# Antibody Fv substitutions against a RelE/ParE family toxin

The target was a type II toxin-antitoxin system RelE/ParE family toxin from a Hyphomicrobiales bacterium, possibly a single domain of it.

Target sequence: MKVVLHPGVRSDLESILEWLASERPAAIEPLLRHIDEAIARLSAWPGVAPPVEFGSDIRVVALTRHPYRIFYRVARDAIQILHIRHTSRAPWEGGR

Starting Fv, numbered sequentially along each chain: VH: QVQLQESGPGLVKPSETLSLTCTVSGGFSDSDAIAYGWIRQPPGKGLEWIGSILPDGITKYNPSLKSRVTISVDTSKNQFSLKMNSMTAADTAVYYCARENPPINYILKEPEDDDRYYWGQGTLVTVSS VL: QSALTQPPSVSGAPGQRVAISCTGSSANIGVGNYVHWYQQLPRTAPKLLIYGDTNRPSGVPDRFSGSQSGTSASLVITGLQPEDEADYFCQSKDNEEGLQVFGTGTKVTVL

Here is the predicted structure of the unmutated complex.
């Protein structure tokens, strides 16, 4: 299934990479690769992750080896990646 | 370099169970995006997907075959297998194991290397008395 | 499960352009699932020719191109050559559970 990255994803990645460049620069490339693998898995099997809450159209998947989650929506003809956030951050609020 | 090779019997009696093994030289990918599967092709006919095993161990099966198919993996041997119960003459086909198509990268620029050769050579299975 | 529909055969002279249609539905190609194409030479295993609608793996000539629109996809071969005589299959997924579906196959004959 085709994937569309929302503008918020670029902003999220820039913030994550800036923090990692300061704190854990060796984690940058593995994280980017594992994000791509997670997105590719969602493209292949869109419905495998649960919704963030009952009745929500927003779904969440956690990366296996990193403290990050990918928030996405299955639209009519694409998967929309909405945000990539650290697992200690507050839960997703609203549909933006 | 990853190479896939099917092994198992070429002849199966009607009503018996087919058992095939695929050996993945170089080992399984550790990527969450890579799955492995079985496809068959009756002589002179098209390709039919049998089923796949996903990176987390979940299996998916063609609904028309699901009641008689089991796919499993043995990571210690770099192998995954197909069992298909209740074989009939209609199941005579070349059976292929395969690594699924390359993922599309959305964050990283470069796609993966040449994966045209991710199918095994195939093994003919004949169902006959 | 329904197959993707392809013409049984197409033909062309060397140097010509041929196109192979792959017709799906709103349940597979039409929900935005990618289309992949395989070339199968006689008595050989299928080889990936196009993936993700339009991408060529290393070693595939640029005379092969893929496209997708609506519920259908197309493989185009320009500058047809004798070695292009093969069977060609499209493949996609059903959106519900990622169930793979192959096309019915097209034999390309070079005249």
């Amino acid at each position: 299934m085709k994937v569309v990255l929302h503008p918020g994803v670029r902003s999220d990645l820039e913030s994550i990479l800036e923090w990692l460049a300061s704190e854990r620069p060796a984690a940058i490339e593995p994280l980017l690769r594992h994000i791509d693998e997670a997105i590719a898995r969602l493209s292949a099997w869109p419905g495998v992750a649960p919704p963030v809450e009952f009745g929500s159209d927003i779904r969440v998947v956690a990366l296996t080896r990193h403290p990050y989650r990918i928030f996405y929506r299955v639209a009519r003809d694409a998967i929309q990646i909405l945000h990539i956030r650290h697992t200690s951050r507050a839960p997703w609020e609203g549909g933006r | 370099q990853v190479q896939l090779q099917e092994s198992g019997p070429g002849l199966v009696k009607p009503s018996e169970t087919l058992s095939l093994t695929c050996t993945v030289s170089g080992g399984f990918s550790d990527s969450d995006a890579i799955a492995y599967g079985w496809i068959r092709q009756p002589p002179g006919k098209g390709l039919e997907w049998i089923g796949s095993i996903l990176p987390d161990g979940i299996t998916k099966y063609n609904p028309s075959l699901k009641s008689r198919v089991t796919i499993s993996v043995d990571t210690s041997k770099n192998q995954f297998s197909l069992k298909m119960n209740s074989m009939t003459a209609a199941d005579t086909a070349v059976y292929y194991c395969a690594r699924e198509n390359p993922p599309i990268n959305y964050i990283l620029k470069e796609p993966e290397d040449d994966d045209r050769y991710y199918w095994g050579q195939g093994t003919l299975v004949t169902v006959s008395s | 499960q329904s197959a993707l529909t392809q013409p049984p055969s197409v033909s062309g002279a060397p140097g010509q352009r041929v196109a192979i249609s792959c017709t799906g539905s709103s349940a597979n190609i039409g929900v935005g699932n990618y289309v992949h194409w395989y070339q199968q030479l006689p008595r050989t295993a299928p080889k990936l020719l196009i993936y993700g609608d339009t991408n060529r793996p290393s070693g595939v000539p640029d005379r092969f191109s893929g496209s997708q629109s609506g519920t259908s996809a197309s493989l185009v071969i320009t500058g047809l050559q004798p070695e292009d005589e093969a069977d060609y299959f499209c493949q996609s997924k059903d959106n519900e559970e990622g169930l793979q579906v192959f096309g019915t196959g097209t034999k390309v004959t070079v005249l």

All structures, and all judgments of whether a change strengthened, weakened or preserved binding, were computed rather than measured.

## The target's N-terminus and W45

The mutant with N to V at VL position 33 had lower predicted affinity than the starting design, which served as the first reference. In CDR-L1, N33 had formed a hydrogen bond with the backbone of target M1. Valine packed against M1 but has no polar side-chain group, and the packing apparently did not make up for the lost bond.

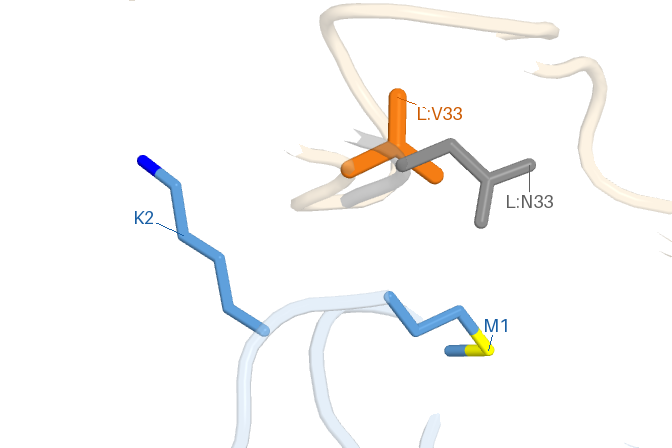
N to V at VL position 33 beside target M1 and K2, with the old side chain gray, the new one orange and target residues blue. Each close-up shows one of several predicted models, with close polar atoms joined by dashes; only those that persist from model to model count as bonds in the text.

With L to F at VH position 54 and Q to I at VL position 100, predicted affinity went down. VH L54, in CDR-H2, had rested on target W45, while VL Q100, in CDR-L3, had made no consistent contact. The mutant could not be placed reliably on the target, so neither substitution could be singled out.

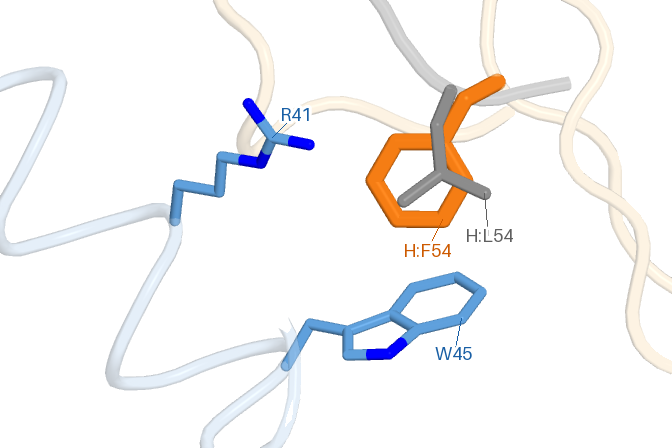
L to F at VH position 54, with target R41 and W45.

Judged against the reference, N to L at VL position 33 gave a far looser predicted hold. No dependable pose emerged. Like valine, leucine cannot supply the side-chain hydrogen bond to target M1, and its longer reach may have been harder to accommodate.

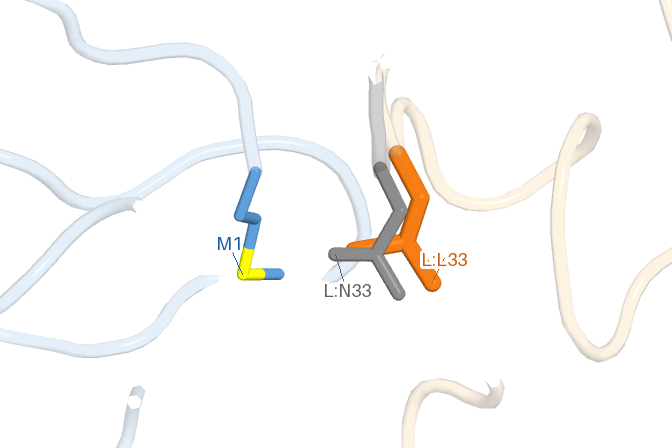
N to L at VL position 33, with target M1.

## The A40 helix and the W45 loop

The model suggested that I to A at VH position 104, together with G to E at VL position 98, raised affinity. In CDR-H3, VH residue 104 only grazed target A40 before and after. In CDR-L3, VL G98 had brushed target A44 and W45, and the glutamate found no stable partner.

Elsewhere, VH D30 gained a backbone hydrogen bond to target R65 and VH S52 met target W45, although VH D32 came near the like-charged target E37. The substituted residues' own contacts did not explain the gain, and neither could be credited alone. This mutant became the reference.

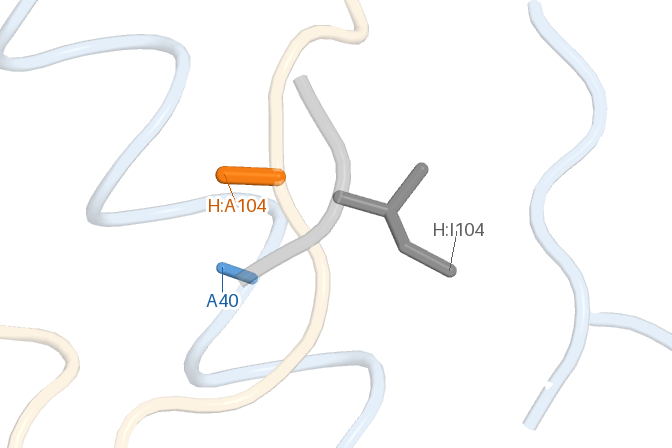
I to A at VH position 104, with target A40.

Q to R at VL position 100 was flagged as probably tighter than the reference and was also carried forward. The glutamine had only skimmed target W45. Arginine packed against it and hydrogen-bonded to the backbone of target A44, plausibly because its long side chain can lie along an indole ring while donating to a carbonyl.

VH A104 now packed on target D36 and E37, and VH D32 no longer sat close to E37, though VL K93 lost its bond to target A44. In this new reference, VL E98 also lay against target W45 and P46 and bonded to the G47 backbone.

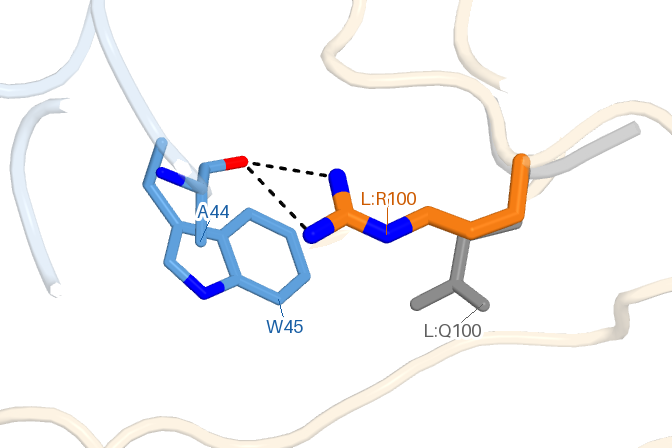
Q to R at VL position 100, with target A44 and W45.

## CDR-H3 on the D36 helix and its flanking contacts

Predicted binding was roughly preserved under L to H at VH position 108 with E to V at VL position 98. VH L108 had packed on target L32 and R33 and made a backbone hydrogen bond to D36, whereas histidine scarcely reached D36. Valine gave up the contacts of VL E98. A new salt bridge from VH D32 to target R65 may have offset these losses, although D32 also returned to the vicinity of target E37. The reference was kept.

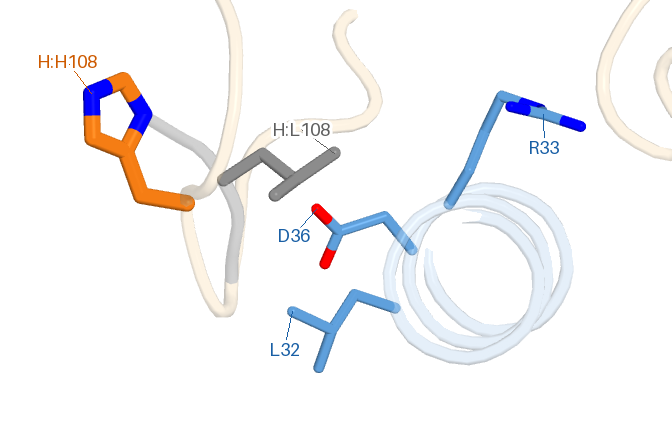
L to H at VH position 108, with target L32, R33 and D36.

The mutant combining E to Y at VH position 100 and Y to I at VH position 106 had sharply decreased predicted affinity. VH E100 had lightly touched target A44 and W45, and tyrosine made no lasting contact there. VH Y106 had covered target V3, I39 and A40. Isoleucine kept the backbone bond to target D36 but packed on V3 and L5 instead. Poorer coverage of the helix may have contributed, as may removal of the glutamate.

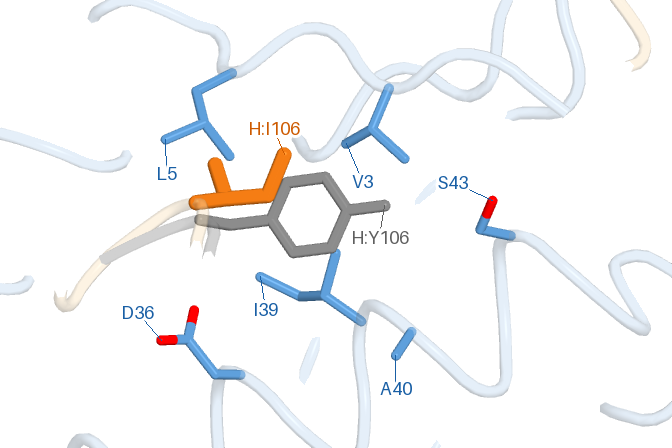
Y to I at VH position 106, with target V3, L5, D36, I39, A40 and S43.

Under Y to W at VH position 106 and Y to N at VL position 34, predicted affinity held about steady, and the reference stayed. Tryptophan no longer packed on target A40 but retained V3, I39 and the backbone bond to D36, suggesting that another aromatic ring could serve. The VL substitution traded packing on target M1 and K2 for a hydrogen bond to K2, while VL Q68 lost its own bond to that lysine.

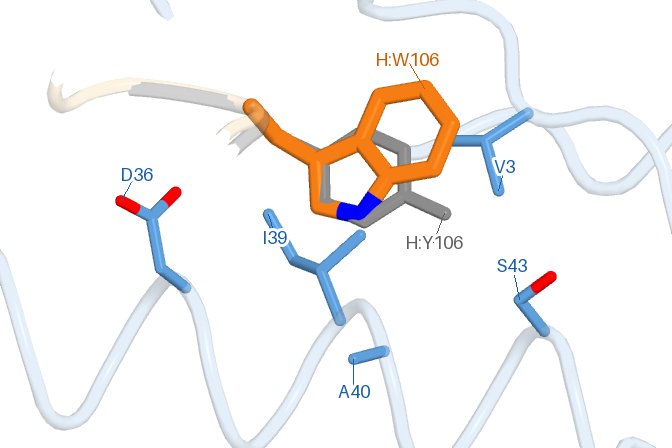
Y to W at VH position 106, with target V3, D36, I39, A40 and S43.

## Contacts around the target's loops

Relative to the reference, E to I at VL position 98 left the modelled hold much looser. Isoleucine kept none of the glutamate's contacts with target W45, P46 and G47. VH S31, A33 and S52 also lost packing, and VH D32 and E110 approached the like-charged target E37 and E29. The earlier mutant carrying valine here had lost the same local contacts without a net penalty, so the wider rearrangement may have mattered more.

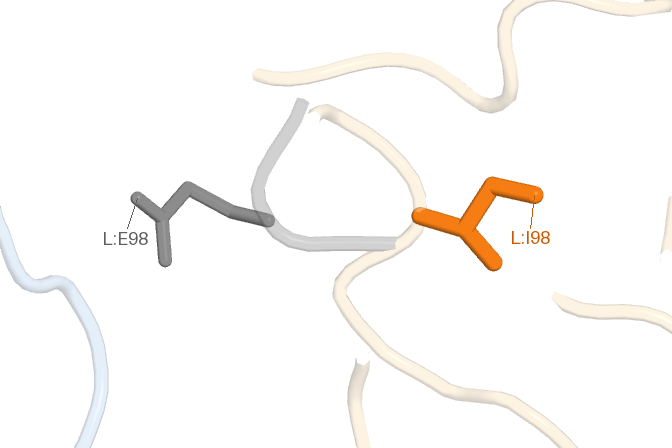
E to I at VL position 98, with the previous binder laid onto the new pose and no target residue near enough to draw.

The model suggested that N to T at VL position 33 left affinity about where it was, and the substitution was not adopted. Asparagine had packed on target M1 and bonded to its backbone, whereas threonine only brushed M1 and K2. That bond was therefore apparently dispensable, at least with VL K93 regaining its bond to target A44. Since valine and leucine had fared worse, albeit in the starting design, a small polar residue seemed the better fit.

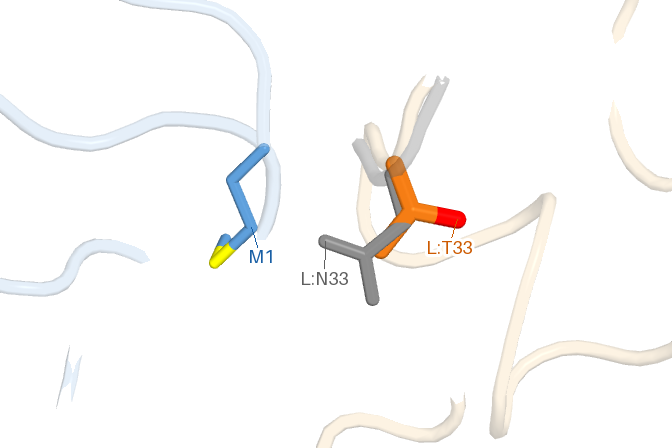
N to T at VL position 33, with target M1.

P to L at VH position 102 with R to E at VL position 100 was flagged as probably far looser than the reference. In CDR-H3, leucine extended the proline's packing from target A40 to A44. Glutamate, which cannot donate a hydrogen bond to a carbonyl, lost the arginine's link to target A44 and hardly touched W45. A new salt bridge between VH E110 and target R33 did not rescue the mutant. The result fitted the earlier benefit of arginine, although losing proline's rigidity could also have been costly.

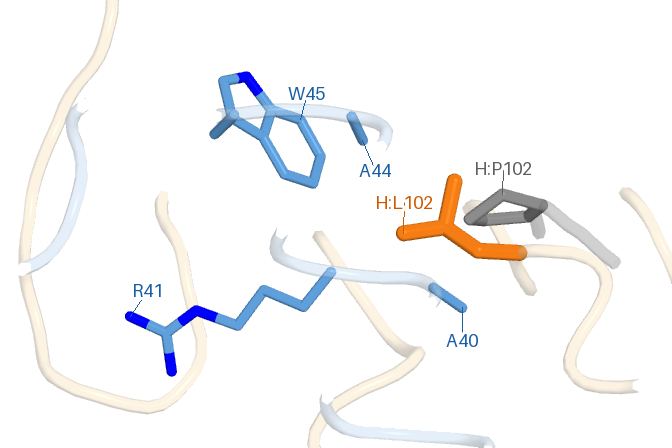
P to L at VH position 102, with target A40, R41, A44 and W45.

## The helical face and the adjoining strands

Predicted binding was severely impaired by A to R at VH position 33 with I to D at VH position 107. VH A33, in CDR-H1, had sat against target E37 and A40, and VH I107 against L13, L32 and D36. No trustworthy pose was obtained. A carboxylate among leucines and beside an aspartate would be expected to be unfavorable, but a bulky arginine in place of alanine could also have been responsible.

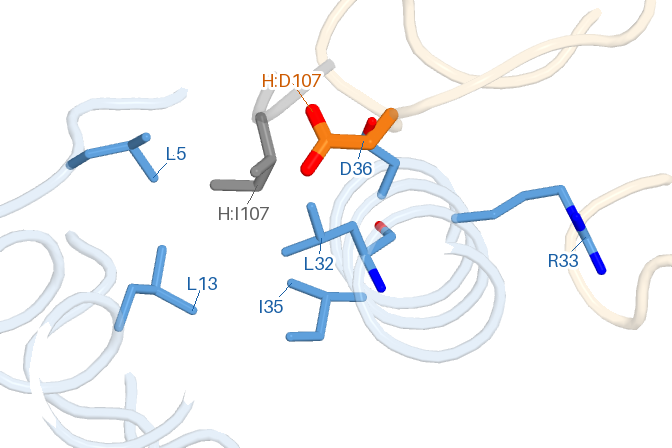
I to D at VH position 107, with the mutant laid onto the earlier design's pose beside target L5, L13, L32, R33, I35 and D36.

The mutant with G to R at VL position 32 had decreased predicted affinity. This CDR-L1 glycine had made a backbone-to-backbone hydrogen bond with target K2. Arginine instead packed on target R76 and bonded to its backbone. The new contacts apparently did not repay the loss, perhaps because they brought positive charges together or because the loop needed glycine's flexibility.

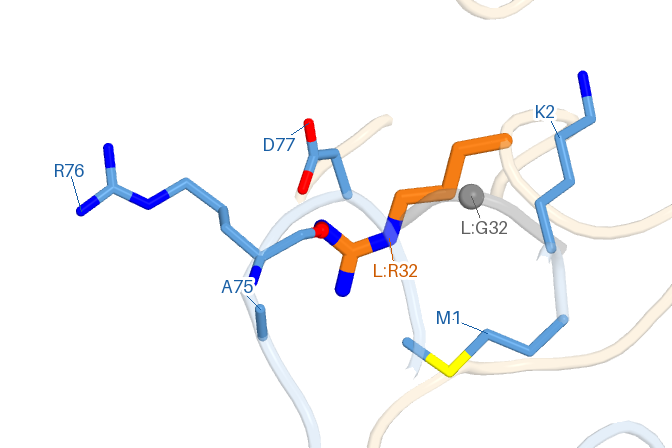
G to R at VL position 32, with target M1, K2, A75, R76 and D77.

Under Y to L at VH position 106, computed affinity fell. Leucine retained target V3, I39 and the backbone bond to D36 but lost A40. VH A33 also left target A40, and VH I107 left target L13. Tryptophan had given up A40 without a net penalty, so that contact alone was an unlikely explanation. The mutants at this position were more consistent with a preference for a broad aromatic ring.

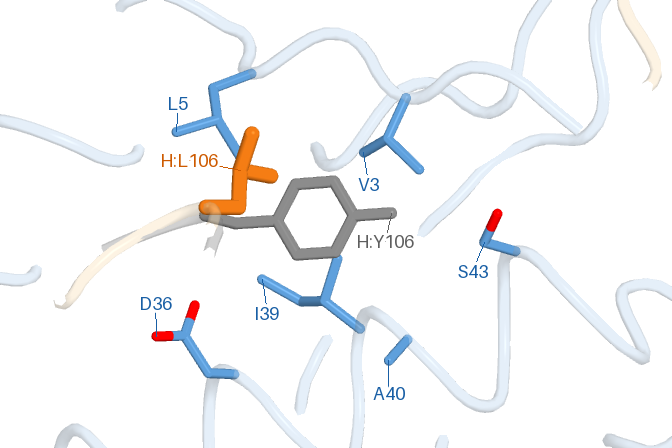
Y to L at VH position 106, with target V3, L5, D36, I39, A40 and S43.

Judged against the reference, I to L at VH position 107 gave a firmer predicted hold. Leucine kept the packing on target L13, L32 and D36 and the backbone bond to D36, and it also reached I35. Moving the branch point one carbon outward probably suited the shape of this hydrophobic patch. VH Y106 gained packing on target D36, while VL Q68 lost its bond to target K2. The substitution was retained.

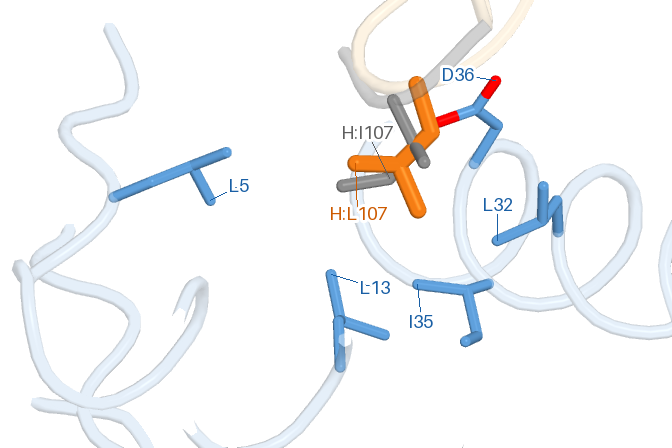
I to L at VH position 107, with target L5, L13, L32, I35 and D36.

## Preferences of the target

The best design carried I to A at VH position 104, I to L at VH position 107, G to E at VL position 98 and Q to R at VL position 100. Its predicted binding was far better than that of the starting design, and its interface was modelled with confidence.

Final sequence: VH: QVQLQESGPGLVKPSETLSLTCTVSGGFSDSDAIAYGWIRQPPGKGLEWIGSILPDGITKYNPSLKSRVTISVDTSKNQFSLKMNSMTAADTAVYYCARENPPANYLLKEPEDDDRYYWGQGTLVTVSS VL: QSALTQPPSVSGAPGQRVAISCTGSSANIGVGNYVHWYQQLPRTAPKLLIYGDTNRPSGVPDRFSGSQSGTSASLVITGLQPEDEADYFCQSKDNEEELRVFGTGTKVTVL

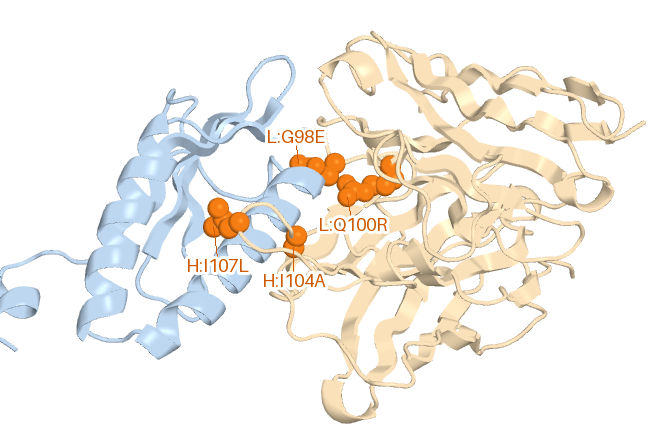
The final complex, with the target pale blue, the binder pale orange and side chains that differ from the start as orange spheres.

On the central helix, the predictions favored a CDR-H3 whose backbone bonded to target D36 through VH positions 106 to 108. They favored an aromatic residue at VH 106 over target V3 and I39, and leucine at VH 107 against target L13, L32 and I35. Alanine suited VH 104, although it was introduced only as part of a pair.

Around target W45, the predictions favored arginine at VL 100, which combined packing with a bond to the A44 backbone, and glutamate over isoleucine at VL 98. VH L54 also packed on W45, beside a salt bridge from VH D56 to target R41. At the target's N-terminus, they favored glycine at VL 32 and a small polar residue at VL 33, with VL D53 pairing with target K2. Neither salt bridge was tested by substitution.

The predictions disfavored aliphatic side chains at VL 33 and VH 106, and arginine at VL 32. Acidic residues at VH 107 and VL 100 also appeared best avoided, though each was seen only alongside another substitution.